# Designing a minibinder against a blue copper protein

The target was the blue (type 1) copper domain-containing protein from *Castellaniella* sp.

Target sequence: MKIAQHEDVGALFSVSTSVGGPGSVDQGQKSTAILNLTPGQYVVICIVPGADDMPHYKMGMLAPLTVSQATQEGKPPAASVTVDLVDFSFTNLPRQVKAGKHVWKVVDTGKQLHEIILNRIAPGMSFAQIEKILTAAPPDSTSPHAGPPPFVGMAGIAPLNPGETNWAVLDLKPGDYFAICFVPDIKTGKPHFELGMIMPFTVKPGKA

Starting binder: MRRSREAEAAAYVFRLRNAALDAARARDGELLLAPDADGGIVVVVIEQDPANPRRVRITVGPLTEEDRRRLRR

Predicted structure:
């Protein structure tokens, strides 16, 4: 099998299995995932939207990754929360957590490809206002100068197939947040959040 | 932000089914670089534990000073 640099990245979805990675974040944000991969051949693809309004990602930014047999079994990362991605919800997502460093185990236990993208809601906005924005028709054009964003994608886990597990390494500031899945439903083509896969949570100040 | 599935940066990992790319053996961290919308640089850092090569840590984000040292500047 041969994969051309950037025009065949779409073909990867037809000849490969999605196993996660650090999820989509807005400019300036940093997302970290830990994966525990079965032995095999993998590719890691950097996804960055183009400079224009096209929904294309930058191609040719990929690296092969070979996972060999381990000589010793390591322990899985310790996690304070396990979130199950199901059709169409985030099971066991806590409604409140303390600020600071966390590791969340994220498991796709549903029947479809899922993701979990964590967004910090802008101060002064409510989740109800965010829901209205997400369900409203988009503006005729998106401008990079259209005022401050109502939320910032800041962490998460990239799409992964049923049975896959990742660990999101988080550093949460106090505030209001929501988790969301943008993956299109295989039956309807609607993004999973339109089927209910969106959930608010609060990060409370923690002890230093 | 209103357009679903549009993101500034991510790193997707895929398992290849029955074929290998021209893949090297497990190695120390690897960097991928891409320009962001403001002319800055997005970096993907891939760190694989030599003692447990199944454990892979991947970070996407803006270029850091630690990333610059990985590039041997």
């Amino acid at each position: 099998m041969k994969i051309a640099q950037h025009e065949d990245v779409g073909a990867l979805f037809s000849v490969s299995t999605s196993v996660g990675g650090p999820g989509s974040v807005d400019q300036g944000q940093k997302s970290t995932a830990i994966l525990n991969l079965t032995p095999g051949q993998y590719v890691v693809i950097c996804i960055v939207p183009g400079a224009d309004d096209m929904p294309h990602y930058k191609m040719g930014m990929l690296a092969p990754l070979t996972v060999s047999q381990a000589t010793q079994e390591g322990k899985p990362p310790a996690a304070s929360v396990t979130v199950d991605l199901v059709d169409f919800s985030f099971t066991n997502l806590p409604r409140q957590v303390k600020a600071g460093k966390h590791v969340w185990k994220v498991v796709d236990t549903g029947k479809q490809l899922h993701e979990i993208i964590l967004n910090r809601i802008a101060p002064g906005m409510s989740f109800a206002q965010i829901e209205k924005i997400l369900t409203a028709a988009p503006p005729d054009s998106t401008s990079p100068h259209a005022g401050p964003p109502p939320f910032v994608g800041m962490a998460g886990i990239a799409p992964l197939n049923p049975g896959e597990t990742n660990w999101a390494v988080l550093d949460l500031k106090p505030g209001d947040y929501f988790a969301i899945c943008f993956v299109p439903d295989i039956k309807t083509g609607k993004p999973h959040f339109e089927l209910g896969m969106i959930m608010p949570f609060t990060v409370k100040p923690g002890k230093a | 932000m209103r357009r679903s599935r549009e993101a500034e940066a991510a790193a997707y990992v895929f398992r290849l089914r029955n074929a290998a790319l021209d893949a090297a053996r497990a190695r120390d961290g690897e960097l991928l670089l891409a320009p962001d919308a403001d002319g800055g640089i997005v970096v993907v850092v891939i760190e694989q534990d030599p003692a447990n090569p199944r454990r892979v840590r991947i970070t996407v984000g803006p270029l850091t000073e630690e990333d610059r040292r990985r590039l041997r500047r």

All structures and effects on binding were computed predictions, not measurements.

## Round 1: A19M/I58T

A19M/I58T was predicted to be unfavorable for binding. Binder I58 had rested against target P22, L35 and V44. Threonine kept the backbone hydrogen bond to target A33 but packed only on P22, while binder M19 reached target V15. A hydroxyl may have suited the hydrophobic patch poorly.

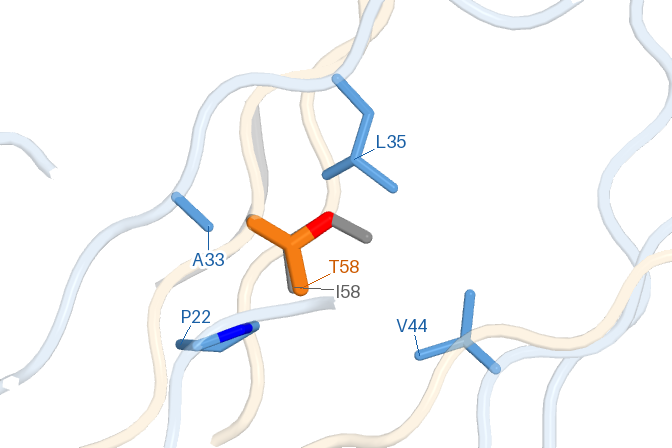
I58T near target P22, A33, L35 and V44, with the old side chain gray, the new one orange and target residues blue. The close-ups each come from a single predicted structure, whose polar contacts are dashed; some don't hold up in repeat predictions, and the text doesn't count them.

## Round 2: L21W/I58R

L21W/I58R presumably made the binder far inferior to the incumbent, still the starting design. No reliable pose emerged. Binder L21 had lain against target V43 and P64, and binder I58 was also in nonpolar surroundings, so tryptophan's bulk or arginine's charge could have been responsible.

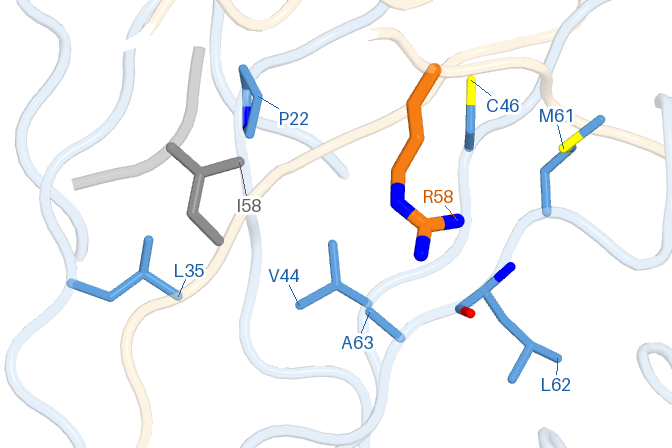
I58R laid onto the earlier pose, near target P22, L35 and V44.

## Round 3: R5Q/R17G

With R5Q/R17G, the complex was expected to be less stable. Neither residue at binder position 5 made lasting contact. Binder R17, however, had hydrogen-bonded to the backbone of target S14 and S16 and packed on V15 and S16. Glycine kept only a backbone bond to V15, making it the likelier cause.

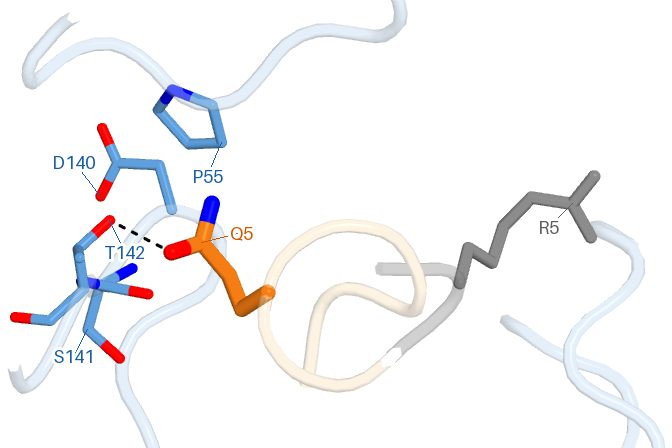
R5Q near target P55, D140, S141 and T142, with the old binder laid onto the new pose.

## Round 4: S4F/Q48R

S4F/Q48R was computed to be favorable for binding and became the incumbent. Binder S4 had touched target F182, whereas phenylalanine packed on target I133, H145, P150 and F151. Binder R48 preserved glutamine's hydrogen bond to the target T66 backbone and added packing on L65. Either could have helped by covering nonpolar surface.

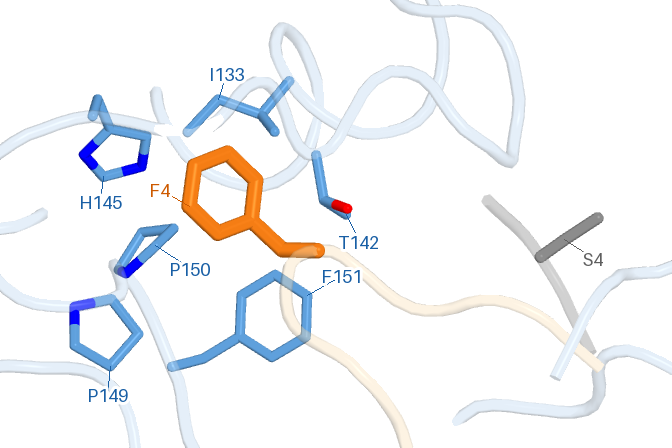
S4F near target I133, H145, P150 and F151, with the old binder laid onto the new pose.

## Round 5: L32F/G61S

In predicted binding, L32F/G61S left the binder inferior to the incumbent. Binder L32 had contacted target V44, M61, L62 and A63, while phenylalanine reached only C46 and A63. Binder S61 packed on target K30, which glycine had merely grazed. Serine may have restricted a backbone that needed glycine's freedom, though the two effects were not separated.

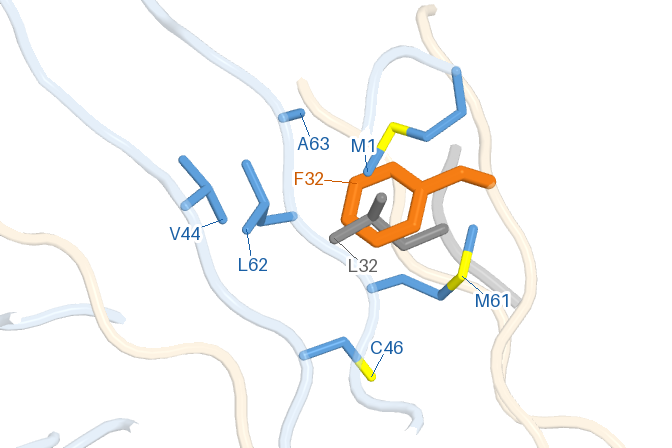
L32F among target V44, C46, M61, L62 and A63.

## Round 6: V56I/P62E

Given V56I/P62E, the modelled complex was less stable. Binder I56 added target L37 to valine's contacts with L35 and L65, and binder E62 added hydrogen bonds to the backbone of target G28 and Q29. Elsewhere, binder F4 lost target I133 and binder R48 lost target L65. These mixed changes did not clearly explain the decline.

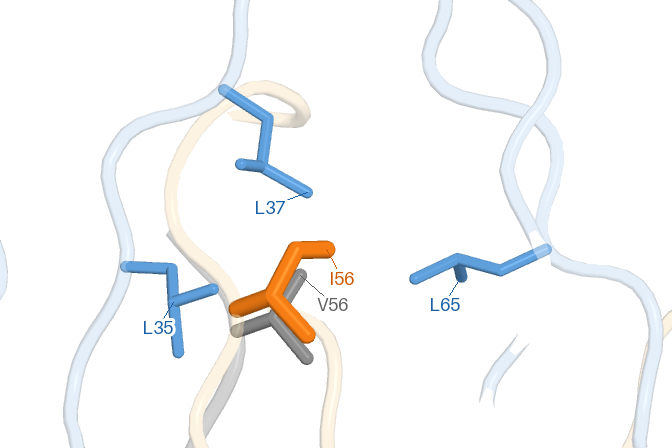
V56I beside target L35, L37 and L65.

## Round 7: F4D/G61P

F4D/G61P was predicted to be strongly unfavorable for binding, and no dependable pose was found. Aspartate put a charge where binder F4 had covered a largely nonpolar surface. Proline, which lacks an amide hydrogen and restricts the backbone, may also have distorted the binder strand at position 61.

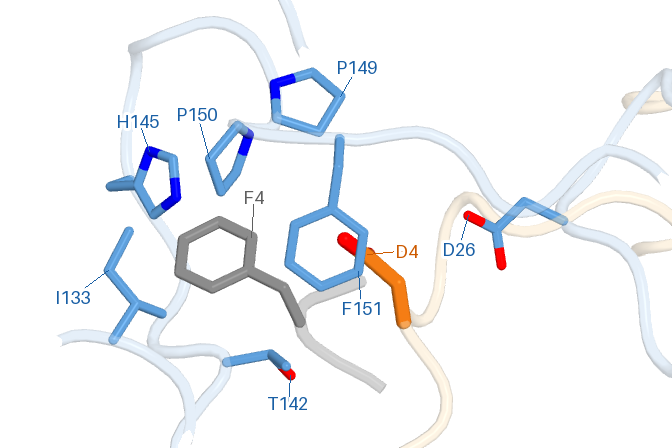
F4D laid onto the earlier pose, near target I133, H145, P150 and F151.

## Round 8: A11L/G29W

A11L/G29W presumably left binding on par with the incumbent, which was retained. Binder L11 kept alanine's packing on target P22 and reached C46, but lost the backbone bond to P22, perhaps an even trade. Binder position 29 made no persistent contact before or after.

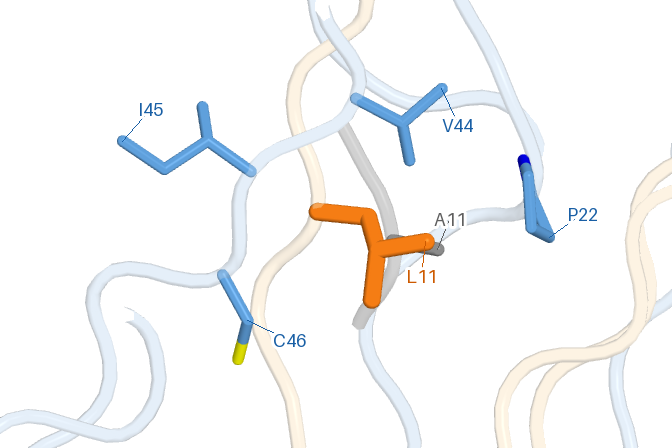
A11L near target P22, V44, I45 and C46.

## Round 9: A7N/A20D

With A7N/A20D, the complex was expected to be more stable, and this design became the incumbent. Binder A7 had only brushed the target, but N7 packed on target Q27 and hydrogen-bonded to it through both backbone and side chain, as binder E8 withdrew from Q27. Binder D20 made no steady contact, so the pairing of amides was the more plausible benefit.

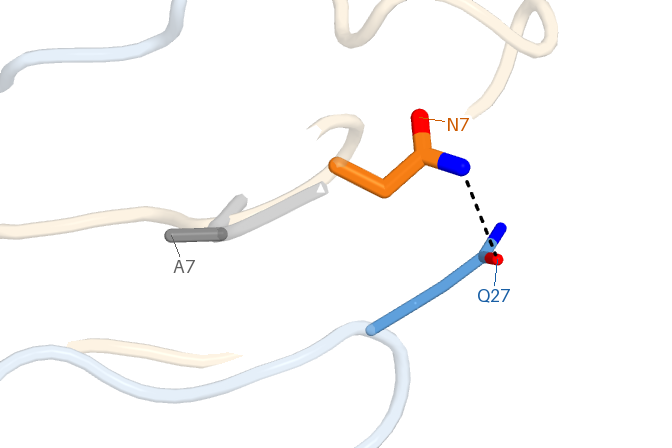
A7N beside target Q27, with the old binder laid onto the new pose.

## Round 10: V13H/R54Q

V13H/R54Q was computed to be highly unfavorable for binding. Binder V13 had backbone bonds to target V19 and G20 and nestled against L35, Y42 and V44. Histidine held none of these, and the pose shifted. Binder Q54 gained hydrogen bonds to target Q69 and A70 but lost arginine's salt bridge to E73. The larger, polar histidine probably disrupted the strand pairing.

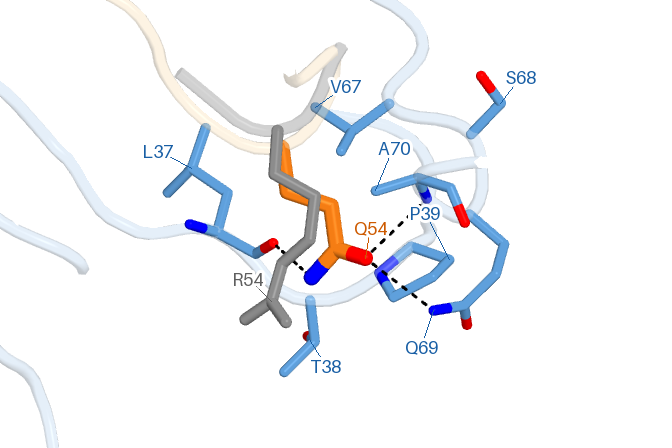
R54Q near target L37, P39, V67, Q69 and A70.

## Round 11: L32R/T59R

L32R/T59R left the binder level with the incumbent in predicted binding and was not adopted. Binder R32 gave up leucine's hydrophobic contacts, and binder R59 lost threonine's hydrogen bond to target T32 while approaching the like-charged K30. The pose shifted, and new hydrogen bonds from the binder backbone to target Y57 and L37 may have compensated.

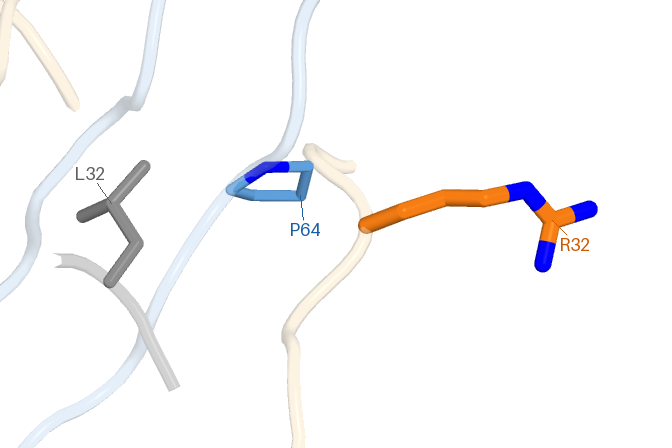
L32R near target P64, with the old binder laid onto the new pose.

## Round 12: A11Y/R27F

Once the binder acquired A11Y/R27F, the modelled complex was much less stable. Binder Y11 exchanged alanine's contact with target P22 for V44, I45 and C46. Binder F27 packed on target A63 and P64, where arginine had hardly reached, while binder L32 lost target V44 and A63. Since leucine had been tolerated at position 11, the larger rings may have caused crowding.

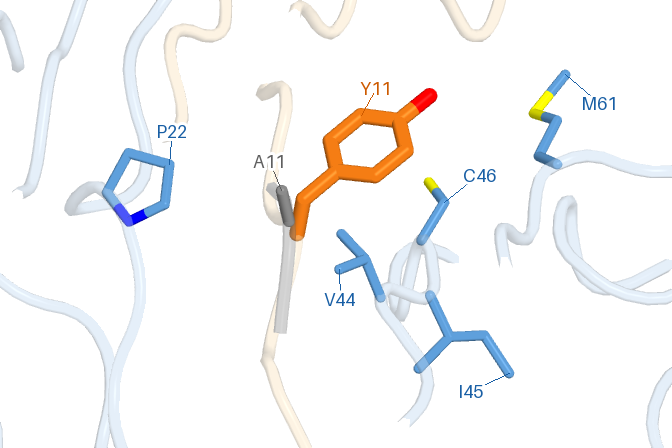
A11Y near target P22, V44, I45, C46 and M61.

## Round 13: R5Y/G61V

R5Y/G61V was predicted to be unfavorable for binding. In the incumbent, binder R5 formed a salt bridge with target D26, whereas tyrosine only skimmed F151. Binder V61 packed on target K30, as serine had. Every pair that replaced binder G61 fared worse, suggesting a preference for glycine, although none isolated it.

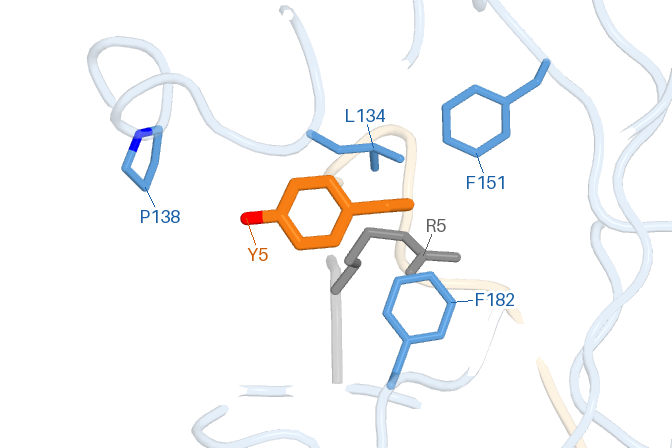
R5Y near target L134, P138, F151 and F182, with the old binder laid onto the new pose.

## Round 14: R25D/I58V

R25D/I58V presumably made the binder superior to the incumbent, which it replaced. Binder R25 had made no lasting contact, but aspartate packed on target L65 and T66 and hydrogen-bonded to the backbone and side chain of T66. Binder A26 gained a backbone bond to target P64.

Binder V58 lost contact with target V44, as threonine had, but remained nonpolar. The gain probably came from aspartate, whose short side chain readily accepts hydrogen bonds near a backbone.

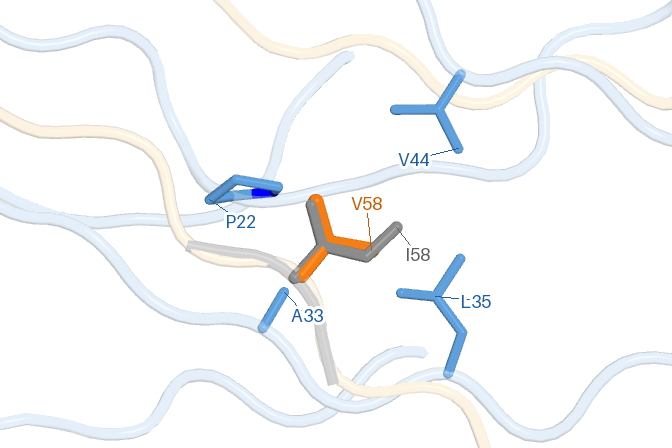
I58V near target P22, A33, L35 and V44.

## Round 15: A24P/L33A

With A24P/L33A, the complex was expected to be about as stable as before, so the incumbent stayed. Both binder positions remained peripheral, 24 near target P64 and 33 near target M61. Backbone bonds gained by binder D20 may have offset those lost by binder N7 and A10.

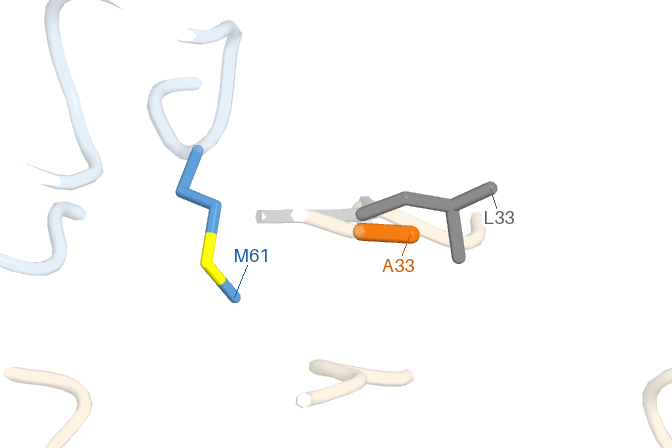
L33A beside target M61.

## Round 16: R15K/R57G

R15K/R57G was computed to be neutral for binding and was not kept. Binder K15 retained arginine's hydrogen bonds to target T17 and T38 and its packing on Y42, losing the bonds to P39 and Y42. Binder G57 gave up packing on target T32. The lost contacts were apparently dispensable.

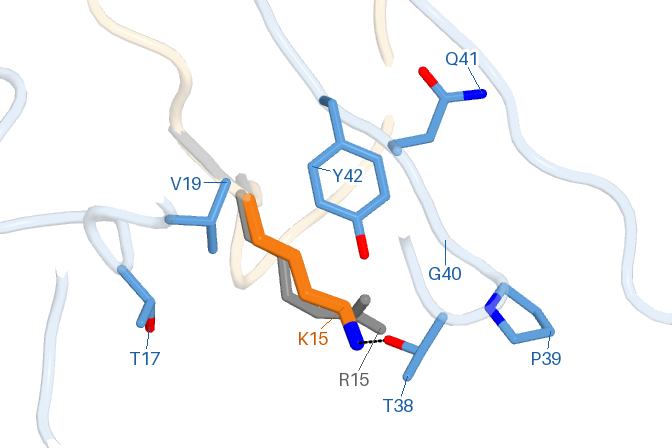
R15K near target T17, T38, P39 and Y42.

## The final design

The best design came from round 14 and carried S4F/A7N/A20D/R25D/Q48R/I58V. Its predicted binding was far better than that of the starting design, and its interface was modelled with confidence.

Final binder: MRRFRENEAAAYVFRLRNADLDAADARDGELLLAPDADGGIVVVVIERDPANPRRVRVTVGPLTEEDRRRLRR

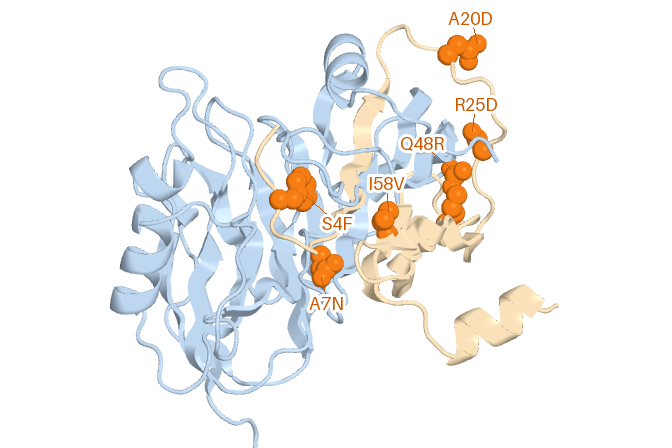
The final complex, with the target pale blue, the binder pale orange and side chains differing from the start as orange spheres.

## What the target wants from a binder

The predictions favored an interface built on backbone pairing. Binder residues 10–16 paired with target T17–G20 and Q41–I47, and binder residues 54–60 with target S31–L37. Binder Y12, V13 and F14 supplied hydrophobic packing, with compact nonpolar side chains preferred at 13 and 58. Position 11 tolerated alanine or leucine, and position 15 arginine or lysine.

Around this core, the favored designs had an aromatic residue at binder position 4, which finally lay against target I47, P49 and Y57. They also had asparagine at 7 for target Q27, aspartate at 25 for target T66, and arginine at 48 for target L65 and T66.

The predictions argued against polar residues at binder positions 13 and 58, a charge at 4, large rings at 11, and the loss of R5, R17 or G61. Because replacements came in pairs, each preference remained an inference, and additional contacts alone did not guarantee better predicted binding.